The target is an acyl carrier protein from Streptomyces.

Target sequence: MSNAQVTGLEQQIQAVLVSAIADDLEVDPQTIDQDARFTDLGLDSAGLIAVSAQVSEELGHEVGTEEFFEHVSVTELARHLAGRTP

Starting antibody Fv, with VH and VL each numbered sequentially: VH: QVQLQQSGPELVRPGVSVKISCKGSGYSFAYLYLHWVKQSHAESLEWIGVILPGNGETNYNQKFKDKATMTVDISSSTAYLELARLTSEDSAIYYCARLALLTQSFGYWGQGTLVTVSS VL: DIVMTQTPKFLLVSAGDKVTITCKASQSISDELTWYQQKPGQSPKLLIYYASNRHTGVPDRFTGSGYGTDFTFTISTVQAEDLAVYFCQQFYSSTWTFGGGTKVEIK

Predicted complex (target, then binder):
């Protein structure tokens, strides 16, 4: 078991994003390339809406589908969200 | 959907220990912090501490460091709270809770586990 | 530990009344304060985070304000379903602490 990491806010947001995407695509979360563009991961329009809704709920903050087009990967979006305060 | 399902009520005698559970589902259990909160009566909430399931890292409220032990079983996505050397002061409802992450506030709560310590 | 002093302990009000609850922190906590509602037999529910932000789905009649040590929670026109205990909680320090709670009853 790894003892390596203190999980920070950005990493927790990454985990939320990855879990939501993996659930929609019905794949193992470990297979999600966090640097790939969302469009290259295979999300369709309905999938993106579903992922946006789940992420918004878990974060307690609305993350609209437009955010996924402006910050086009898990890595980029998580960093953006971690830098945002209410 | 994020869900936190806790074990059922416990009726125990003073001096023994009890171990209660909280199963997390619908989210990445290993990577999100899980908290425990004690409610000894309707107007008394106390933070016990927090555990990061993925590596077992904990931070305890000093008040509870000799009373409570938080552990996890990653394979079952289940967290545990063990309470030692029970007294009547330990009779309470115990909650597990998770942040609604960007709010830094408990958006998700288990249903609570009633622990009753009786003579 | 940061002590959160919550007043009043109890309010008996009529539907339509304004409810005001205060929390005072024993030292500055910036805006790192949360308000919860707990209805009878239920787990606590998040209402206000970072002193003044309503959580998703929380009605507009619930508001929070404050910074530093003095915080206020208000129900502008209380409704029957608002019967609950209300708690403040700080998350500024490494040990999180709650206020003593305010029980709101409706006549």
């Amino acid at each position: 078991m790894s003892n390596a990491q203190v999980t920070g806010l950005e990493q927790q947001i990454q985990a939320v994003l990855v879990s939501a995407i993996a659930d929609d695509l019905e794949v193992d979360p470990q297979t999600i390339d966090q640097d790939a563009r969302f469009t290259d991961l295979g999300l369709d329009s309905a999938g993106l809406i579903a992922v946006s809704a789940q992420v918004s709920e878990e974060l307690g903050h609305e993350v609209g589908t437009e955010e996924f087009f402006e910050h086009v990967s898990v890595t980029e979006l998580a960093r953006h969200l971690a830098g945002r305060t209410p | 959907q994020v869900q936190l399902q806790q074990s059922g009520p416990e009726l125990v005698r003073p001096g023994v220990s009890v171990k209660i559970s909280c199963k997390g589902s619908g989210y990445s259990f290993a990577y999100l912090y899980l908290h425990w909160v004690k409610q000894s009566h309707a107007e008394s909430l106390e933070w016990i501490g927090v555990i990061l399931p993925g590596n077992g890292e904990t931070n305890y409220n000093q008040k509870f460091k000799d009373k409570a032990t938080m552990t996890v079983d990653i394979s079952s996505s289940t967290a545990y709270l063990e309470l030692a050397r029970l007294t009547s002061e330990d009779s309470a409802i115990y909650y597990c809770a998770r942040l609604a992450l960007l709010t830094q506030s408990f958006g998700y709560w288990g249903q609570g586990t009633l622990v009753t310590v009786s003579s | 530990d940061i002590v959160m002093t919550q007043t009043p302990k109890f309010l008996l009000v009529s539907a339509g009344d304004k409810v005001t609850i205060t929390c005072k922190a024993s030292q500055s906590i910036s805006d790192e304060l949360t308000w919860y509602q707990q209805k009878p037999g239920q787990s606590p529910k998040l209402l206000i985070y970072y002193a003044s932000n309503r959580h998703t789905g929380v009605p507009d009649r619930f508001t929070g304000s404050g910074y530093g040590t003095d915080f206020t929670f208000t129900i502008s026109t209380v409704q029957a379903e608002d019967l609950a205990v209300y708690f403040c909680q700080q998350f500024y320090s490494s040990t999180w602490t709650f206020g003593g709670g305010t029980k709101v009853e409706i006549k």

All the structures and binding outcomes described here were predicted by computation, and none was measured.

The first variant combined VH L32V and VH L102Y, and computed binding went down. In CDR-H1, L32 had rested against target Q12, which the shorter valine only grazed. In CDR-H3, Y102 kept the main-chain hydrogen bond to target L59 and the packing on L59 and H61, but traded L9 for the target's tail, R84 to P86. Neighboring VH L101 also lost L9. The new contacts may not have repaid the lost hydrophobic packing, though either substitution could have been responsible.

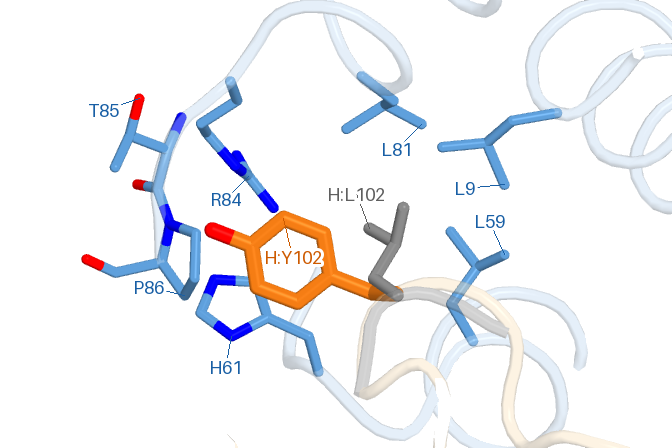
VH L102Y near target L9, L59, H61 and R84 to P86, with the old side chain gray, the new one orange and target residues blue. Throughout, dashed lines are the polar contacts of just the one model drawn; the text goes by what most predictions agree on, which may be fewer bonds.

VH L32A, E57G and T103I, together with VL H55K, were strongly disfavored by the calculation. VH L32 had packed against target Q12, while VH T103 and, faintly, VL H55 had touched target G60. VH E57 had no regular partner. The complex could not be modelled reliably, so there were no new contacts from which to identify a cause.

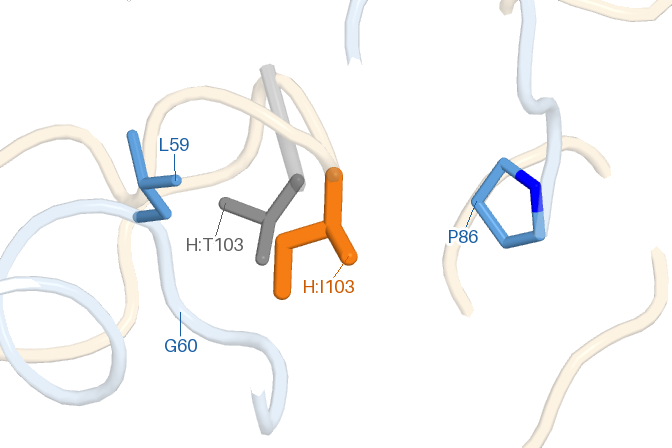
VH T103I with target L59, G60 and P86.

On its own, VL H55N was expected to reduce affinity. The CDR-L2 histidine had brushed target G60, and the smaller asparagine made no lasting contact. So faint a contact explains little, although the ring may also have supported nearby binder residues.

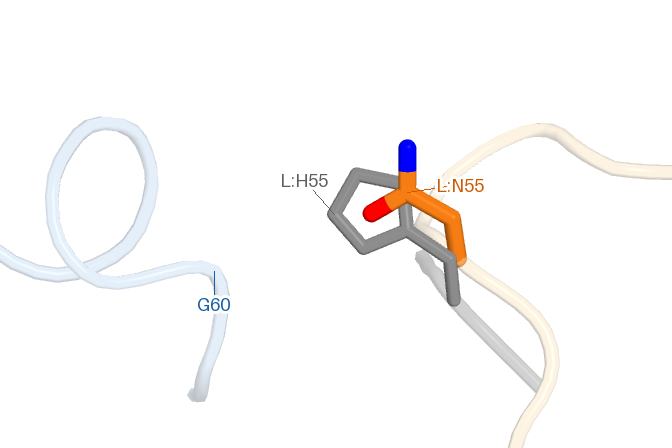
VL H55N beside target G60.

With VH L99F, computed binding fell sharply. This CDR-H3 leucine had only skimmed target E58, yet phenylalanine left no dependable model of the complex. Perhaps the rigid ring disturbed the loop that carried several of the main contacts.

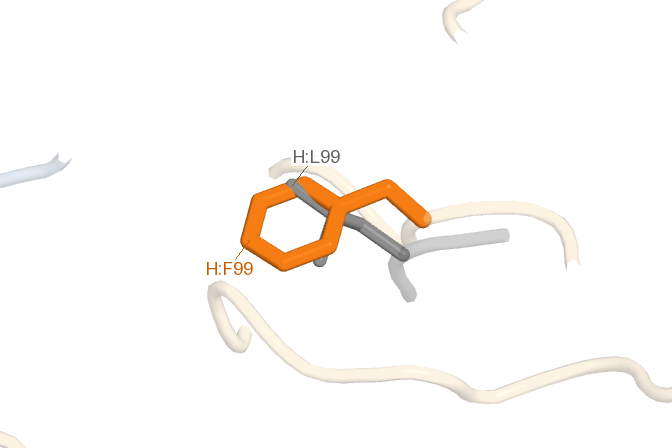
VH L99F, with no target residue near enough to be drawn.

VL Y50S left computed binding essentially unchanged. The CDR-L2 tyrosine had lain against target P86, which serine scarcely reached, and VL Y49 gained a hydrogen bond to target H61. Either the ring-on-proline contact was worth little or the new bond offset its loss. The starting design remained the best so far.

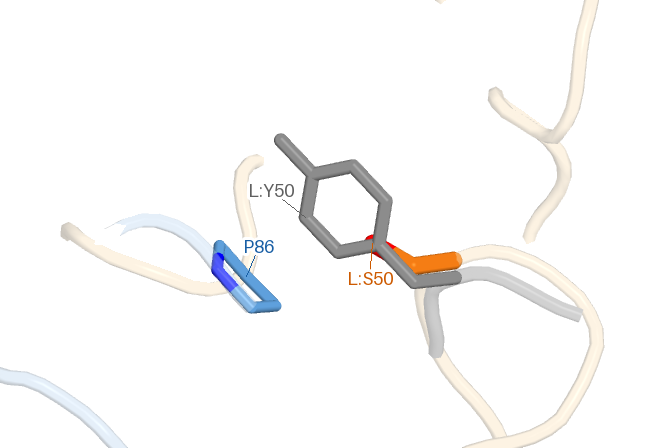
VL Y50S beside target P86.

The calculation disfavored VH Y27L. The CDR-H1 tyrosine had lightly touched target S19 and E58, whereas leucine packed against P29. Elsewhere, VH L101 gained a main-chain bond to target L59 and VL H55 settled against G60, but VH R98 lost its bond to the E58 backbone and VH L102 lost L9. These scattered changes suggested that the tyrosine had helped set how the binder sat.

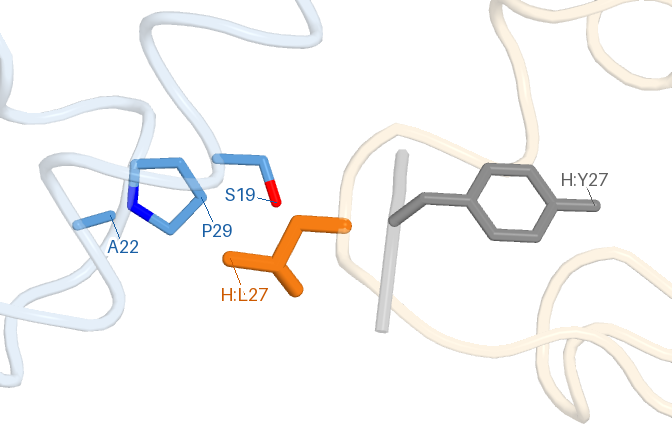
VH Y27L near target S19, A22 and P29, with the old binder laid onto the new pose.

Pairing VH S28T with VH Y33F was expected to reduce affinity. Threonine, like serine, only brushed target A15 and S19. F33 kept the tyrosine's packing on target Q12 and added Q5, so the contacts did not explain the decline. A hydroxyl might suit these polar glutamines, but its removal was not tested alone.

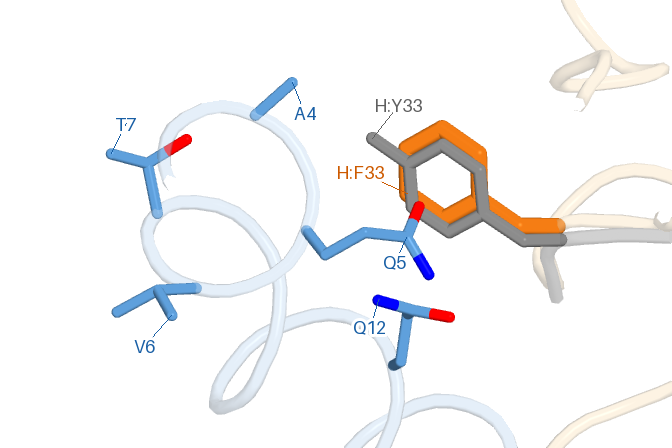
VH Y33F among target A4, Q5, V6, T7 and Q12.

Computed binding dropped steeply with VH L52S, L102S and Y108I plus VL Y49S, and no credible binding mode emerged. VH L52 had no consistent contact, but L102 had covered target L9, L59 and H61, Y108 had hydrogen-bonded to the target E57 backbone, and VL Y49 had leaned on P86. Serine offers little to a hydrophobic patch and isoleucine has no hydroxyl to donate, so several losses may have added up.

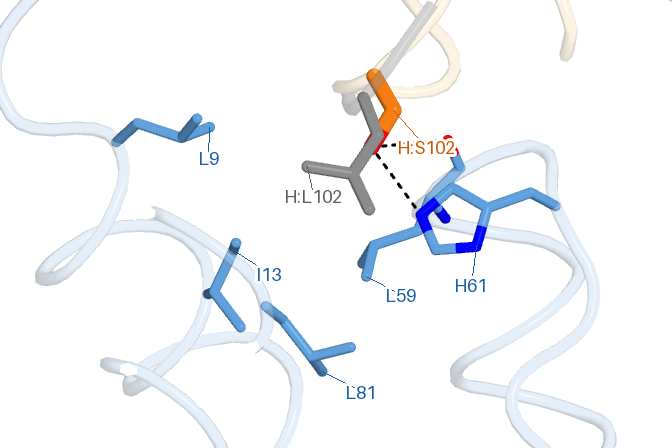
VH L102S with target L9, I13, L59, H61 and L81.

With VH H35N and VL Y50F, computed binding went up. The CDR-H1 histidine had no stable partner, whereas N35 hydrogen-bonded to target Q5, a natural pairing because amides can both donate and accept. F50 packed on target P86 as tyrosine had. VH Y33 gained packing on target A4 and VH R98 on E58, while VH L101 moved its main-chain bond from E58 to L59 and VH L102 lost L9. The Q5 bond was a plausible source of the gain, though it was not isolated. Both substitutions were carried forward in the new best design so far.

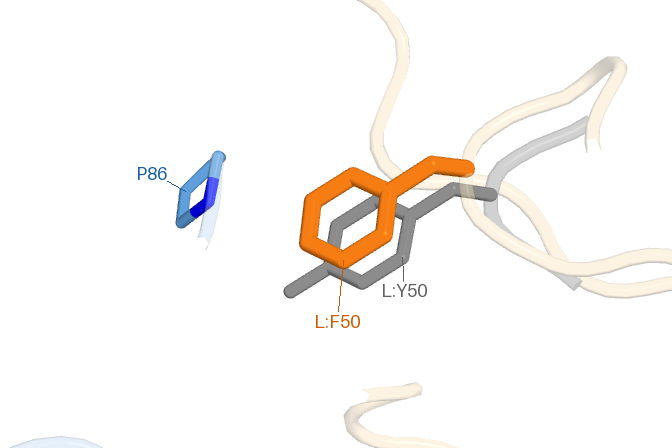
VL Y50F beside target P86.

A variant carrying VH S28A, N35D and L99Y with VL F50R was expected to reduce affinity greatly. S28 had grazed target A15 and S19, N35 had bonded to Q5, L99 had by now packed on Q5, and F50 had covered P86. No trustworthy complex was obtained. Aspartate would put a charge in place of the amide, and tyrosine again brought a ring to position 99, but the blame could not be divided.

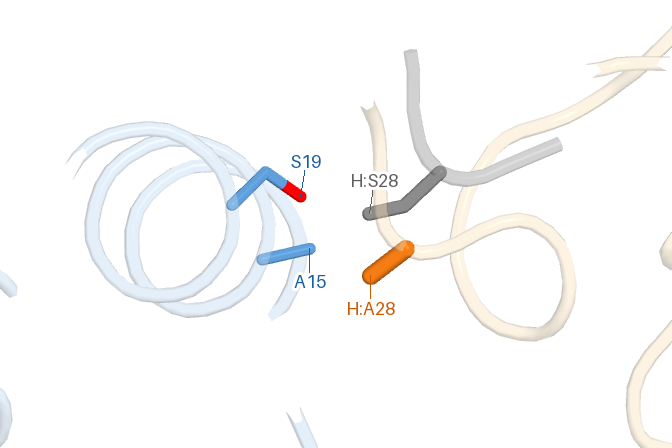
VH S28A with target A15 and S19.

VL S94D was favored by the calculation. In CDR-L3, the serine had packed on target S2 and bonded to N3 through its own backbone. Aspartate kept the N3 bond, packed on M1 instead and added a main-chain hydrogen bond with M1. Since both bonds used the binder's backbone, the carboxylate may have helped indirectly, by shaping the loop or suiting the positive charge at the target's amino terminus. D94 joined the best design so far.

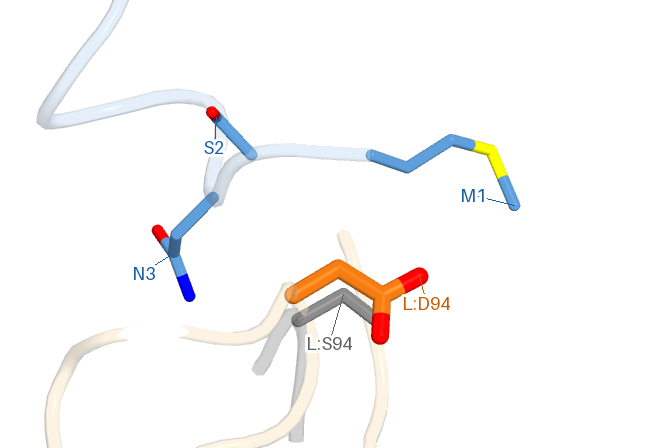
VL S94D with target M1, S2 and N3.

VH S28I with VL S93Q sent computed binding down. Isoleucine packed on target S19, where serine had only skimmed A15 and S19, and Q93 stayed as loosely associated with target M1 and N3 as its predecessor. VH R98 lost its packing on target E58, so a gain at the rim may have come at the expense of a more central contact.

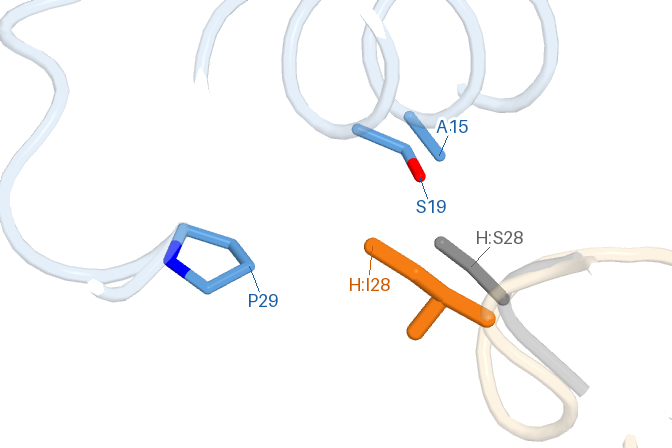
VH S28I with target A15, S19 and P29.

VH G54K, A100F and S105A, along with VL F50Y, were expected to enhance affinity. The CDR-H3 alanine had barely reached target E58, L59 and G60, while F100 packed against E57, E58 and G60. Glycine leaves the backbone exposed, which can give a flat ring somewhere to lie. VH positions 54 and 105 made no persistent contact before or after, and the restored VL Y50 still met P86.

Nearby, VH S28 gained packing on target A15 and VH V50 on Q5. VH R98 lost packing on E58, and VH L101 lost L9 and returned its main-chain bond from L59 to E58. F100 was the likeliest contributor, but only by inference, and all four substitutions entered the best design so far.

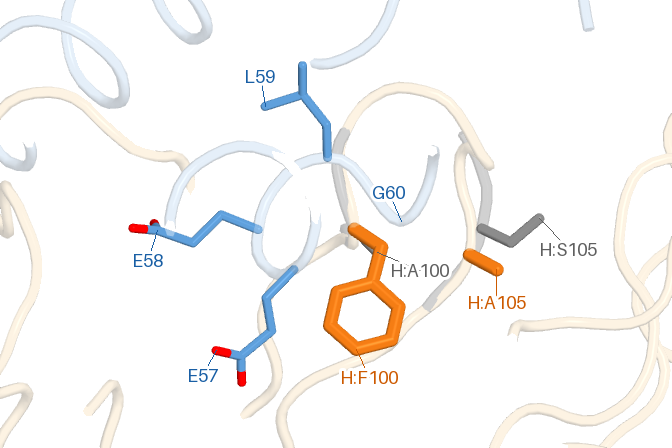
VH A100F and S105A with target E57, E58, L59 and G60.

Computed binding fell heavily with VH R98A. The arginine, at the base of CDR-H3, had formed a salt bridge with target E58, and with alanine the binder could not be placed with any confidence. This lone substitution showed that the prediction depended on the arginine, probably for its charge pairing and perhaps also for support of the loop.

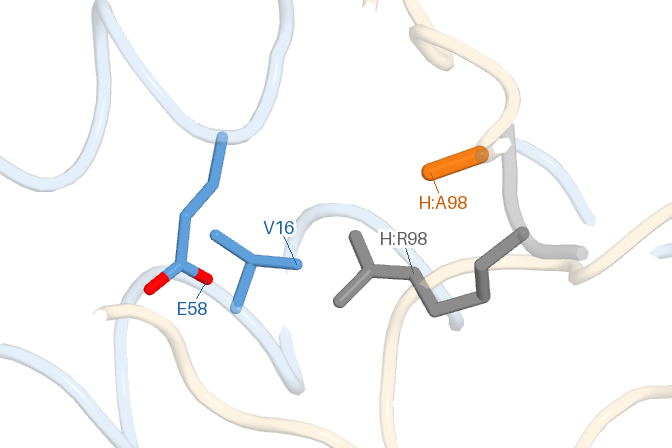
VH R98A with target V16 and E58.

The calculation strongly disfavored VH L99M, F100Y and L101F combined with VL Y50I. The original residues had packed, respectively, on target Q5, on E57, E58 and G60, on Q12, I13 and L59, and on P86. No reliable complex remained to inspect. Reshaping three consecutive CDR-H3 side chains may have spoiled a close fit, even though all stayed largely hydrophobic.

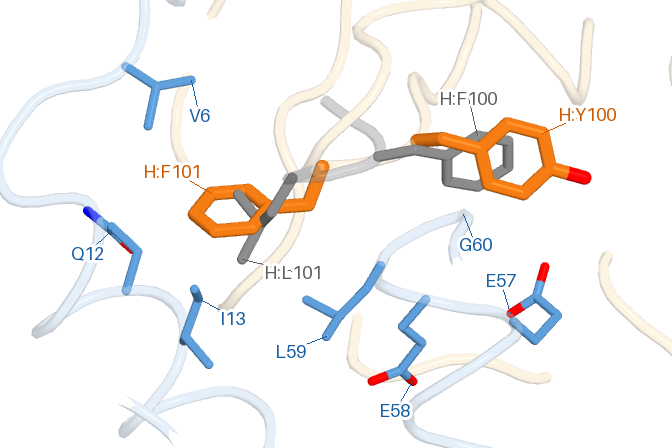
VH L101F and F100Y with target V6, Q12, I13 and E57 to G60.

VH N35H and L101I together lowered computed binding. Histidine merely brushed target Q5, where asparagine had made a hydrogen bond. I101 kept the main-chain bond to target E58 and the packing on L59 but lost Q12 and I13, perhaps because isoleucine branches closer to the backbone. VH R98 gained a bond to the E58 backbone, while VH Y33 lost its packing on A4 and Q5 and its bond to Q12. Either substitution could have loosened the hold on this helix.

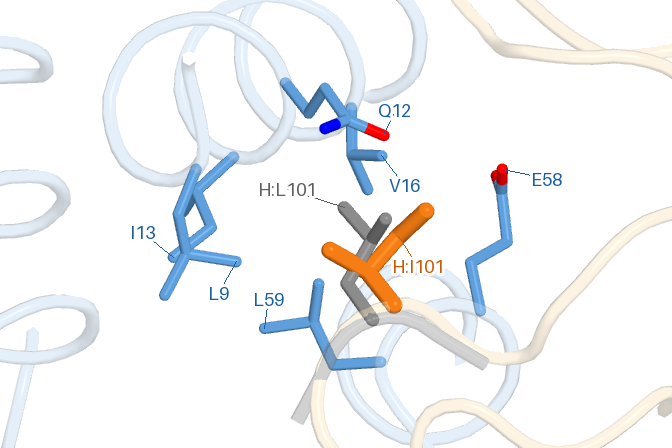
VH L101I with target L9, Q12, I13, V16, E58 and L59.

VL Y49I was expected to reduce affinity substantially. This framework tyrosine had only grazed target G60 and H61, and isoleucine had no regular contact. VH Y33 exchanged its bond to target Q12 for one to the A4 backbone, and VH L101 regained L9. Such modest changes did not account for the size of the drop, though the ring may have braced CDR-H3.

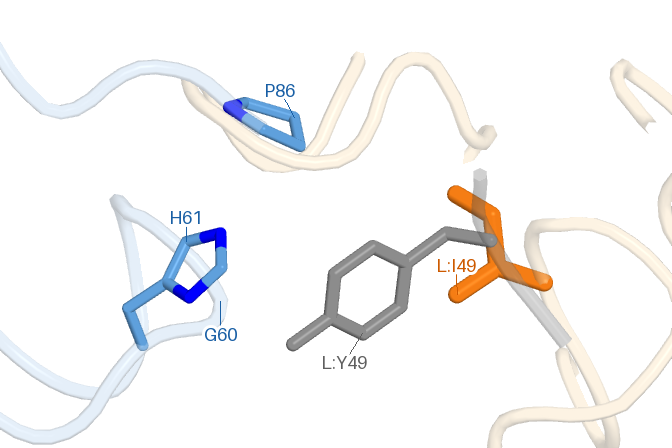
VL Y49I with target G60, H61 and P86.

Computed binding went far down with VH N59T, L101M, L102K and Y108H. T59 lost a faint contact with target N3. M101 added L9, V16 and E58 to the leucine's packing partners, and K102 kept its predecessor's contacts while bonding to the L81 backbone. H108, however, only skimmed target E57 and E58, where tyrosine had packed on both and hydrogen-bonded to E57. VH S28, Y33 and F100 also lost contacts, although VH V2 gained a bond to E57. Those losses, or a charge placed beside hydrophobic target residues, may have outweighed the additions.

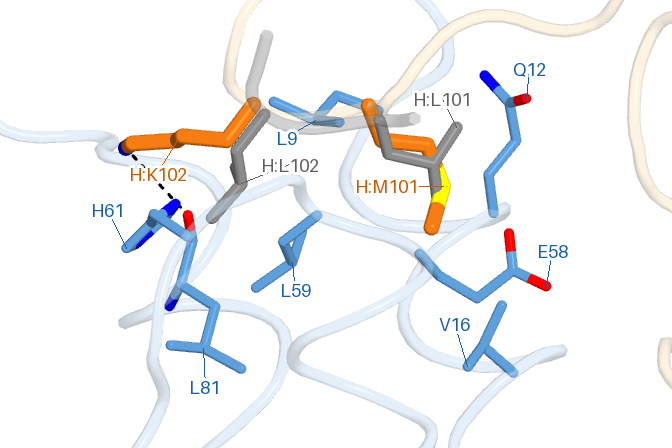
VH L101M and L102K with target L9, Q12, V16, E58, L59, H61 and L81.

The best design overall carried VH H35N, G54K, A100F and S105A and VL S94D, with VL position 50 back at tyrosine. It was expected to bind far better than the starting design, and its interface was modelled with confidence.

Final sequence: VH: QVQLQQSGPELVRPGVSVKISCKGSGYSFAYLYLNWVKQSHAESLEWIGVILPKNGETNYNQKFKDKATMTVDISSSTAYLELARLTSEDSAIYYCARLFLLTQAFGYWGQGTLVTVSS VL: DIVMTQTPKFLLVSAGDKVTITCKASQSISDELTWYQQKPGQSPKLLIYYASNRHTGVPDRFTGSGYGTDFTFTISTVQAEDLAVYFCQQFYSDTWTFGGGTKVEIK

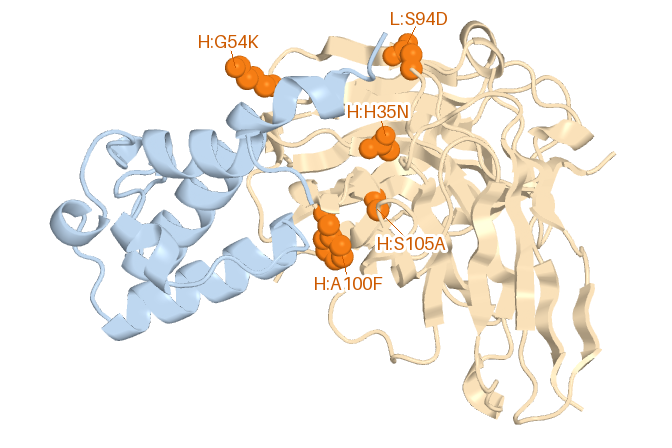
The whole final complex, with the target pale blue, the binder pale orange and side chains that differ from the start as orange spheres.

Against this target, the predictions favor a CDR-H3 that grips the helix end and adjoining loop from E57 to H61. They favor arginine at VH 98 to pair with target E58, phenylalanine at VH 100 over E57 to G60, and tyrosine at VH 108 to bond with E57. Leucines at VH 101 and 102 cover target Q12, I13, L59 and H61 while their backbones bond to E58 and L59. Along the target's first helix, the preferred set is leucine at VH 32 and tyrosine at VH 33 against Q12, with asparagine at VH 35 and leucine at VH 99 meeting Q5. Aspartate is favored at VL 94, beside target M1 and N3. Of these preferences, only those at VH 98, VH 99 and VL 94 were tested by single substitutions.

The predictions disfavor removing the VH 98 arginine, putting an aromatic ring at VH 99, and exchanging the rings of VH Y27, VL Y49 and VL H55 for the smaller side chains tried, even though those rings hardly touched the target. VL 50 appeared more tolerant, and extra contacts at the rim were no guarantee of better computed binding.